# Substitutions in a minibinder against a BetI-type repressor domain

A proline at the start of a helix, flanked by an aspartate and an arginine, marks one end of the binding site on this target, a BetI-type transcriptional repressor C-terminal domain-containing protein from Streptomyces. Beyond it lies a patch of leucines bordered by charged residues. All structures and binding outcomes described here were computed rather than measured.

Target sequence: MERVRLLERRVTAHRKLALFLELYLPRGPRDPRWTLWIELWARIPSNEDLRAAQQEMDDGWQRDLETLLAKGVDQGRFAADLDVPAHASEPLALLDGLSTRVVLGQRGADRAASLKHATSAATRLIPHA

Starting minibinder, 93 residues: SPPESVRELFERAYEAAVSGNLSEEFYEILEEAARARPENQSAAKFILAVFLLIKRYPEEREKYQRLLSDLLDKYAEYFSEEDLEEMRRIIRR

Folding the sequences together gives this model.
């Protein structure tokens, strides 16, 4: 259901990753969380207070993905020498790009197509054991 | 994450709301929800970020009040029905 409950589930790290992607991606063009993020992105260069607020929201997602990856390393599912912070931030940057396309209503960027793309890309970006 | 970063966001949003149309009761509901369970922290942070947008861009208040309503709908399961009705009523004022 939510990020915290996701991390507590008794499933493989790969399954948790798939569920994480479903939670991160927008539902469609009018997703309010992503509408907020786009507004913040547009205004951050001029506003230190907005930068701090945006950073707080990003830090939450980053920390949860790092926890997921670290558990996957402990389970022997991801490379033992995984650079957890880097391998969390790389897929998140890609997800931001895919999500922006969905929110803007770009052709071919519906939720289902973007989820398939995100799943394939995350599999390639995160070194496996 | 650290409670201090959530507290700082609440303090900034509180200052913005006191100068705006939103009440201390609204912030108390959000702060209590964020403190009660970790999964509520994201919803509370998103809602408070919109208050910062209202503070900085008051000419767009109606747009951001609509965004607040949409966020409450998205995260309705994190709040009691009583708190949701109170927050929605405040946003509509």
């Amino acid at each position: 259901m939510e990020r915290v409950r996701l991390l507590e589930r008794r499933v493989t790290a790969h399954r948790k990753l798939a569920l994480f992607l479903e939670l991160y991606l927008p539902r469609g063009p009018r997703d309010p969380r992503w509408t907020l993020w786009i507004e913040l992105w547009a205004r951050i260069p001029s506003n230190e207070d907005l930068r701090a607020a945006q950073q707080e929201m990003d830090d939450g997602w980053q920390r949860d993905l790092e926890t997921l990856l670290a558990k996957g390393v402990d389970q022997g599912r991801f490379a033992a020498d995984l650079d957890v912070p880097a391998h969390a931030s790389e897929p998140l940057a890609l997800l931001d790009g895919l999500s922006t396309r969905v929110v803007l209503g770009q052709r071919g960027a519906d939720r289902a197509a973007s989820l398939k793309h995100a799943t394939s890309a995350a599999t390639r970006l995160i070194p496996h054991a | 994450s650290p409670p201090e970063s959530v507290r700082e966001l609440f303090e900034r949003a509180y200052e913005a709301a006191v100068s705006g149309n939103l009440s201390e009761e609204f912030y108390e509901i959000l702060e209590e929800a964020a403190r009660a369970r970790p999964e509520n922290q994201s919803a509370a942070k998103f809602i408070l970020a919109v208050f910062l947008l209202i503070k900085r861009y008051p000419e767009e208040r109606e747009k951001y009040q609509r965004l607040l309503s949409d966020l409450l709908d998205k995260y309705a399961e994190y709040f009691s029905e009583e708190d949701l009705e109170e927050m929605r009523r405040i946003i509509r004022r």

Each trial altered the template, meaning the best design so far, beginning with this minibinder.

## Trial 1: S5H + E60Q

For the S5H + E60Q variant, predicted affinity declined sharply. Binder loop residue Ser5 had hydrogen-bonded to target Glu56, while Glu60, in another loop, grazed target Arg43. The variant could not be placed reliably on the target, leaving the cause unresolved.

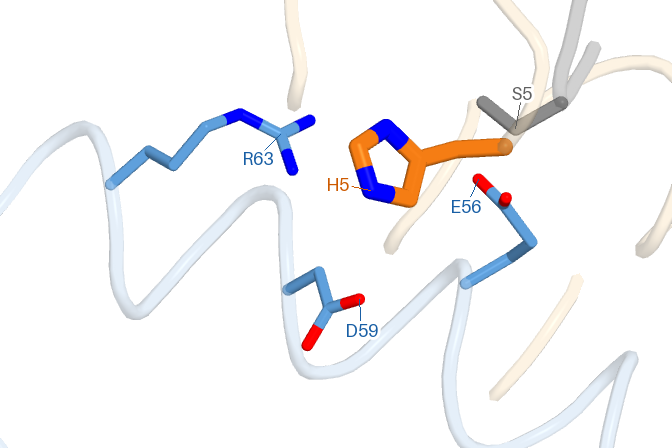
S5H overlaid on the template's pose, with the old side chain gray, the new one orange, and target Glu56, Asp59 and Arg63 blue. Each close-up shows one of several predicted models, with close polar atoms joined by dashes; the description keeps to bonds found in a majority of the models.

## Trial 2: E39V + Y78K

Introduced into the template, E39V + Y78K produced a large loss in predicted binding. The binder's loop residue Glu39 and helix 4 residue Tyr78 had both rested against target Glu2, with the tyrosine also hydrogen-bonding to it. No dependable pose emerged to show what replaced these contacts.

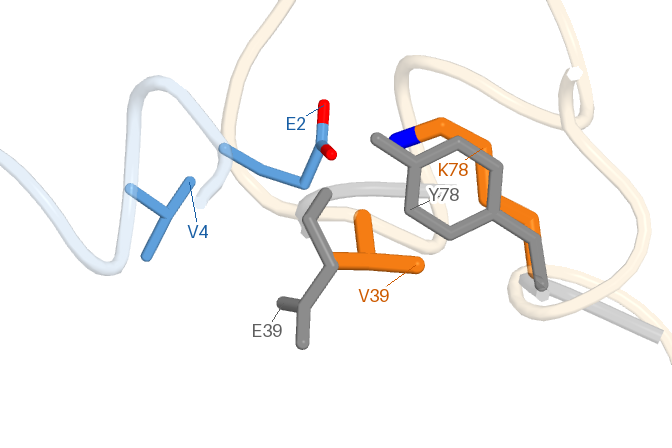
E39V + Y78K overlaid on the template's pose, near target Glu2 and Val4.

## Trial 3: R12F + K45I

With R12F + K45I, the binder was predicted to rank far below the template. Arg12 in helix 1 had only brushed target Asp49 and Ala52, but Lys45 in helix 3 had formed a salt bridge with target Glu56. Isoleucine cannot pair with a charge, which may have contributed, although the variant's pose was uncertain.

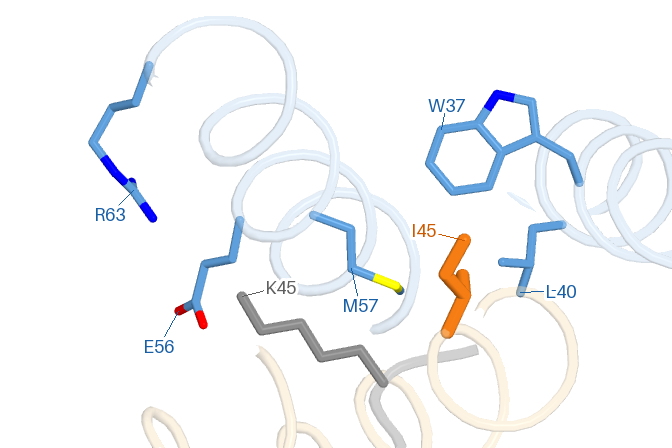
K45I with target Trp37, Leu40, Glu56, Met57 and Arg63.

## Trial 4: E60R + E77M

For E60R + E77M, computed affinity fell steeply, and no convincing complex formed. Binder Glu77 in helix 4 had lacked a steady target contact. Arginine at binder position 60 may have been repelled by target Arg43, but its effect was not isolated.

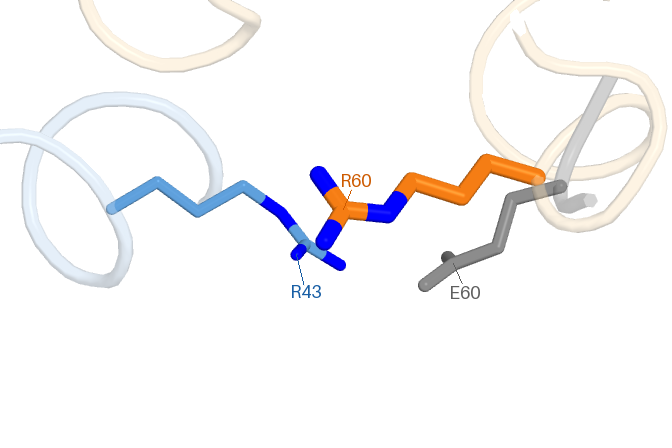
E60R overlaid on the template's pose, beside target Arg43.

## Trial 5: R56H + Y78E

Introducing R56H + Y78E produced a large gain in predicted binding, and this variant became the template. In binder helix 3, His56 kept arginine's hydrogen bond to target Asn47, added one to Asp49, and packed against both residues and Leu50. Binder Lys55 also gained a salt bridge to Asp49, whereas Glu78 gave up tyrosine's contacts with target Glu2. The compact histidine ring plausibly fitted this corner better, though either substitution could have contributed.

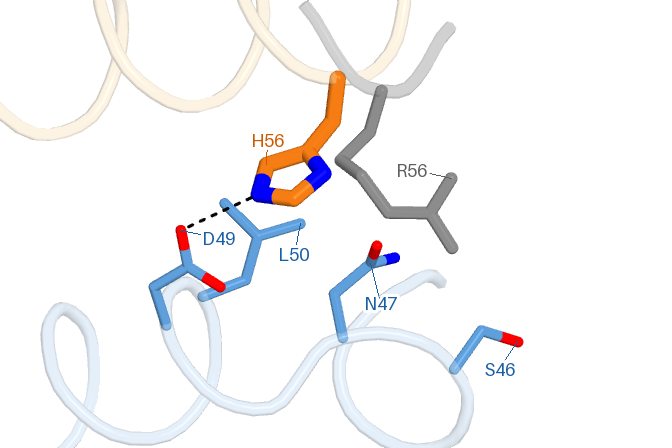
R56H with target Ser46, Asn47, Asp49 and Leu50.

## Trial 6: Q41M + K45P + L52E

With Q41M + K45P + L52E, all in helix 3, the binder's predicted rank fell far below the template's. Gln41 had made no lasting contact, but Lys45 had paired with target Glu56, and Leu52 had leaned on target Leu50. Proline tends to disrupt helices, and glutamate is a poor partner for leucine; either might explain why no reliable pose was found.

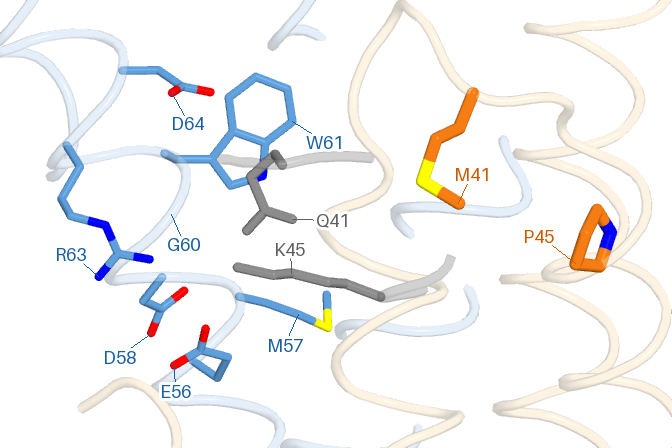
K45P + Q41M overlaid on the template's pose, near target residues including Glu56, Met57 and Trp61.

## Trial 7: F46Y + E60K + D70F

For F46Y + E60K + D70F, modelled affinity dropped heavily, leaving the pose unresolved. Binder Phe46 in helix 3 had nestled against target Arg33, Leu36 and Met57, and Asp70 in helix 4 against target Pro32. In this template, binder Glu60 formed a salt bridge with target Arg43. Reversing that charge and burying a tyrosine hydroxyl were both possible costs.

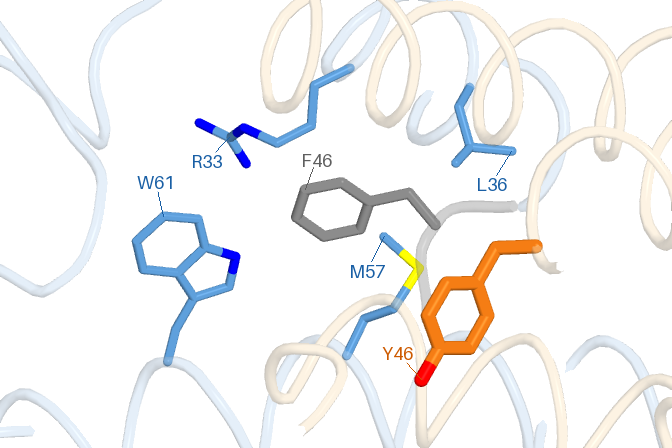
F46Y overlaid on the template's pose, among target Arg33, Leu36, Met57 and Trp61.

## Trial 8: L53R + Y57S

Placed in the template, L53R + Y57S caused a large loss in computed binding, with no trustworthy pose. Leu53 in binder helix 3 had touched target Leu40 and Leu50, while loop residue Tyr57 lay against target Arg43 and hydrogen-bonded to Asn47. A charge among leucines was probably unfavorable, as was losing the aromatic ring.

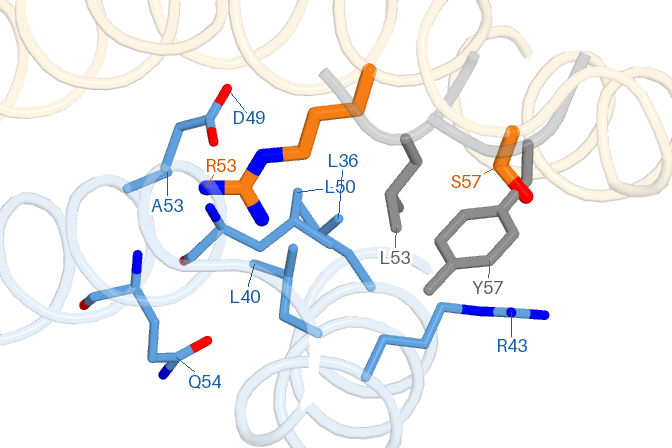
L53R + Y57S overlaid on the template's pose, near target residues including Leu40, Arg43 and Leu50.

## Trial 9: E39D + E60D

With E39D + E60D, the binder was expected to rank below the template. Both loop side chains became shorter: Asp39 lost a glancing contact with target Arg5, while Asp60 kept the salt bridge to target Arg43. These small differences did not clearly explain the decline.

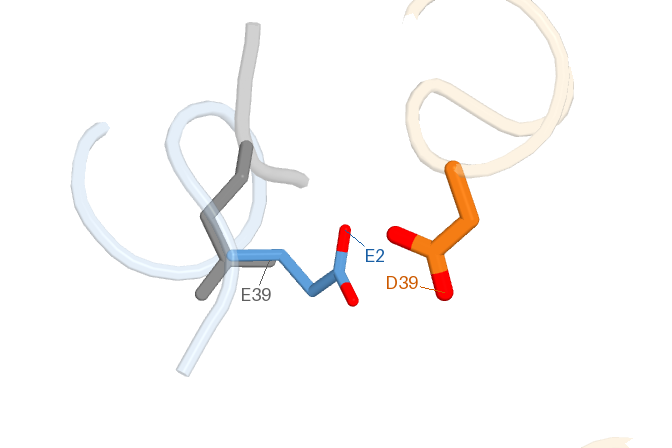
E39D near target Glu2, with the template overlaid on the variant's pose.

## Trial 10: H56Y + D70V

For H56Y + D70V, predicted affinity declined. Binder Tyr56 still hydrogen-bonded to target Asp49 but lost histidine's bond to Asn47 and its contact with Leu50. The links from binder Lys55 to Asp49 and binder Tyr57 to Asn47 also disappeared, suggesting that the larger ring disturbed its neighbors. Val70 touched target Pro32, as aspartate had.

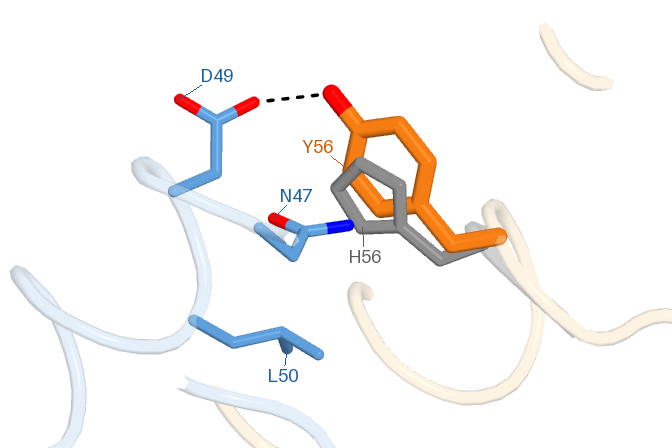
H56Y with target Asn47, Asp49 and Leu50.

## Trial 11: V50I + E60Y + E78V

Adding V50I + E60Y + E78V produced a large loss in modelled binding, and the binder's placement became uncertain. Val50 in helix 3 had met target Leu36, whereas Glu78 had no steady partner. Crowding by isoleucine or loss of binder Glu60's salt bridge could have been responsible.

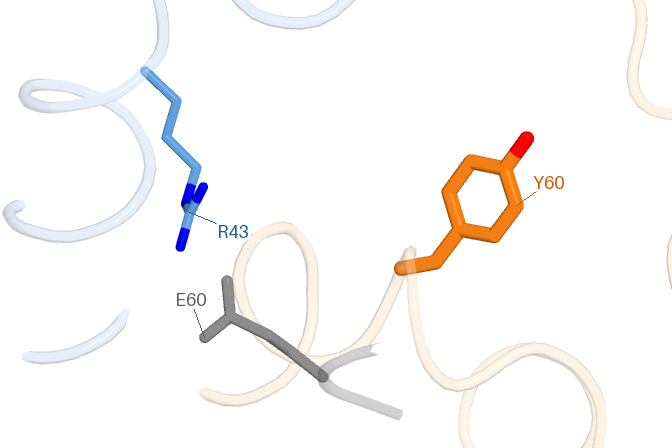
E60Y overlaid on the template's pose, beside target Arg43.

## Trial 12: Y57W + L67M

With Y57W + L67M, the binder ranked below the template in predicted affinity. Trp57 spread across target Arg43, Asn47 and Leu50 but lacked tyrosine's hydrogen bond to Asn47, and binder His56 lost contact with Leu50. In helix 4, Met67 kept leucine's contacts with target Thr35 and Leu36 but missed Pro32. These losses apparently outweighed the new packing, which included binder Leu53 against target Glu39.

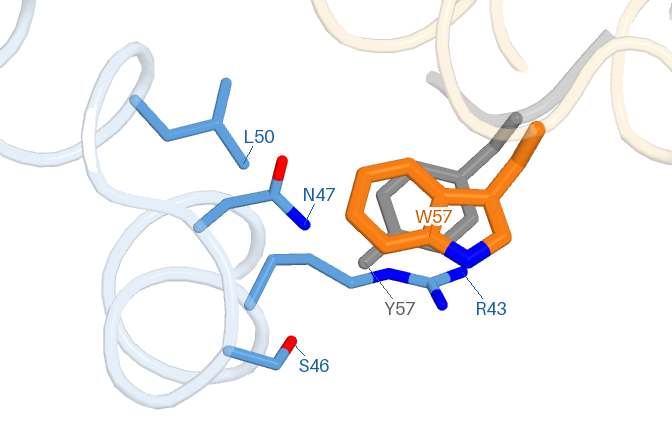
Y57W with target Arg43, Ser46, Asn47 and Leu50.

## Trial 13: S42E + F46L + L52T

For S42E + F46L + L52T, computed affinity improved, and all three helix 3 substitutions were carried forward. Binder Glu42 formed a salt bridge with target Arg3, where the template's serine had no steady contact. Leu46 preserved phenylalanine's contacts with target Arg33, Leu36 and Met57, and Thr52 touched target Asp49 as well as Leu50. The new charge pair was a plausible contributor, but was never tested alone.

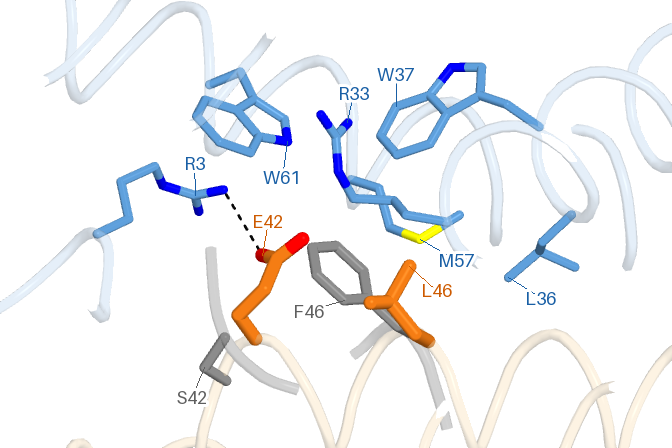
F46L + S42E with target residues including Arg3, Arg33, Leu36 and Met57.

## Trial 14: L53F + L67I

Introduced into the template, L53F + L67I brought a large loss in predicted binding. Binder Phe53 reached beyond target Leu40 and Leu50 to Leu36, Glu39 and Arg43. However, binder Ala49 parted from Leu36, and Ile67 retained only target Thr35. The ring may have propped the surfaces apart, or isoleucine may have fitted poorly; one residue touching more of the target need not improve the whole interface.

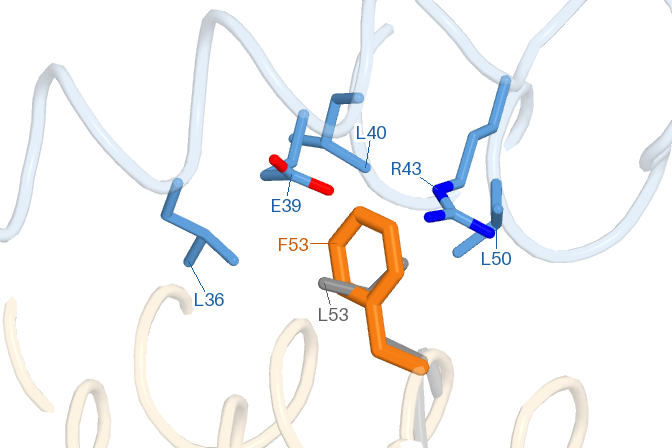
L53F with target Leu36, Glu39, Leu40, Arg43 and Leu50.

## Trial 15: L71F + E78R

With L71F + E78R, both in helix 4, the binder was predicted to rank far below the template. Phe71 rested on target Pro32 as leucine had, and Arg78 only skimmed target Glu2. The contacts did not account for so large a drop.

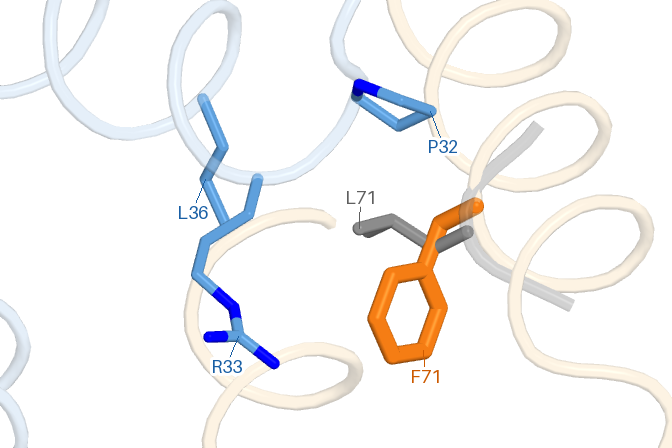
L71F with target Pro32, Arg33 and Leu36.

## Trial 16: E31M + K74F

For E31M + K74F, predicted affinity improved, and both substitutions were kept. In binder helix 4, Phe74 gave up lysine's salt bridge to target Asp31 but extended its packing from Pro32 to Arg27, Asp31 and Arg33. In binder helix 2, Met31 reached target Glu56, which glutamate had not; Arg35 gained a salt bridge to Glu56, and Tyr27 met target Ala53. Binder Leu71 also reached target Arg33.

Meanwhile, target Asp49 lost its packing with binder Thr52, salt bridge with Lys55 and hydrogen bond with His56. Broader cover around the proline and removal of a negative charge near Glu56 may together have outweighed those losses.

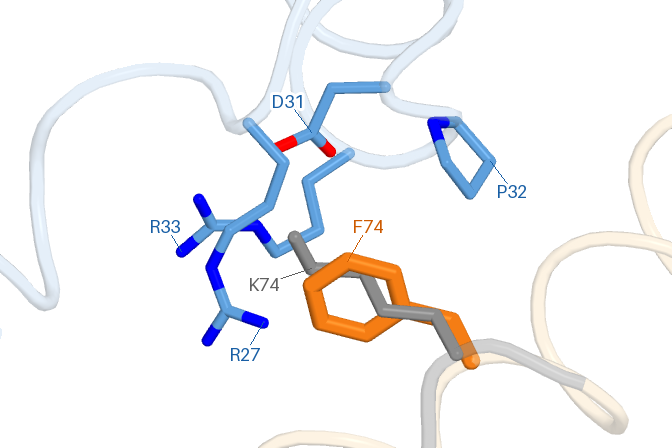
K74F with target Arg27, Asp31, Pro32 and Arg33.

## What this target wants from a binder

The best design came from trial 16 and carried E31M + S42E + F46L + L52T + R56H + K74F + Y78E. It ranked far above the start in predicted binding, with a confidently modelled interface.

Final sequence: SPPESVRELFERAYEAAVSGNLSEEFYEILMEAARARPENQEAAKLILAVFTLIKHYPEEREKYQRLLSDLLDFYAEEFSEEDLEEMRRIIRR

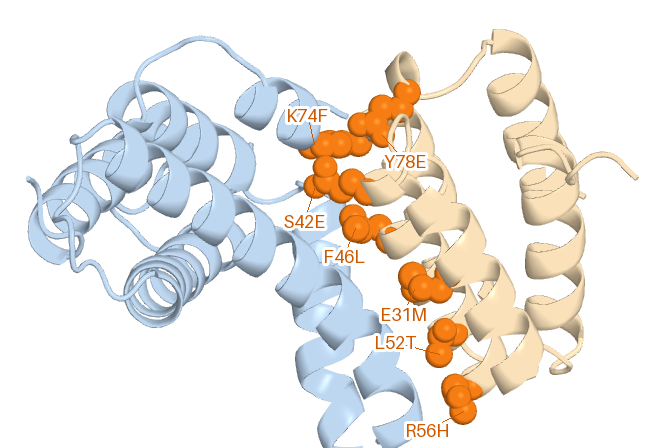
The final complex, with the target pale blue, the binder pale orange, and side chains that differ from the start as orange spheres.

The predictions favored a core of modestly sized nonpolar side chains on binder helices 3 and 4. Leu46, Ala49, Val50 and Leu53 covered the target's leucine patch, while Leu67, Leu71 and the aromatic Phe74 gathered around target Pro32.

At the rim, they favored complementary charges: binder Glu42 and Glu60 opposite target Arg3 and Arg43, binder Arg35 and Lys45 opposite target Glu56, and binder Lys63 opposite target Glu39. Binder Met31 added packing against Glu56, and His56, Tyr57 and Tyr64 supplied polar rings around target Arg43 and Asn47, although Lys63 and Tyr64 were never varied.

The predictions disfavored variants with charges at binder positions 52 or 53, proline in helix 3, larger side chains at 50, 53, 56, 57 or 71, or replacements for Lys45, Glu60 or Leu67. Because every trial combined substitutions, each of these preferences remains an inference about its individual position.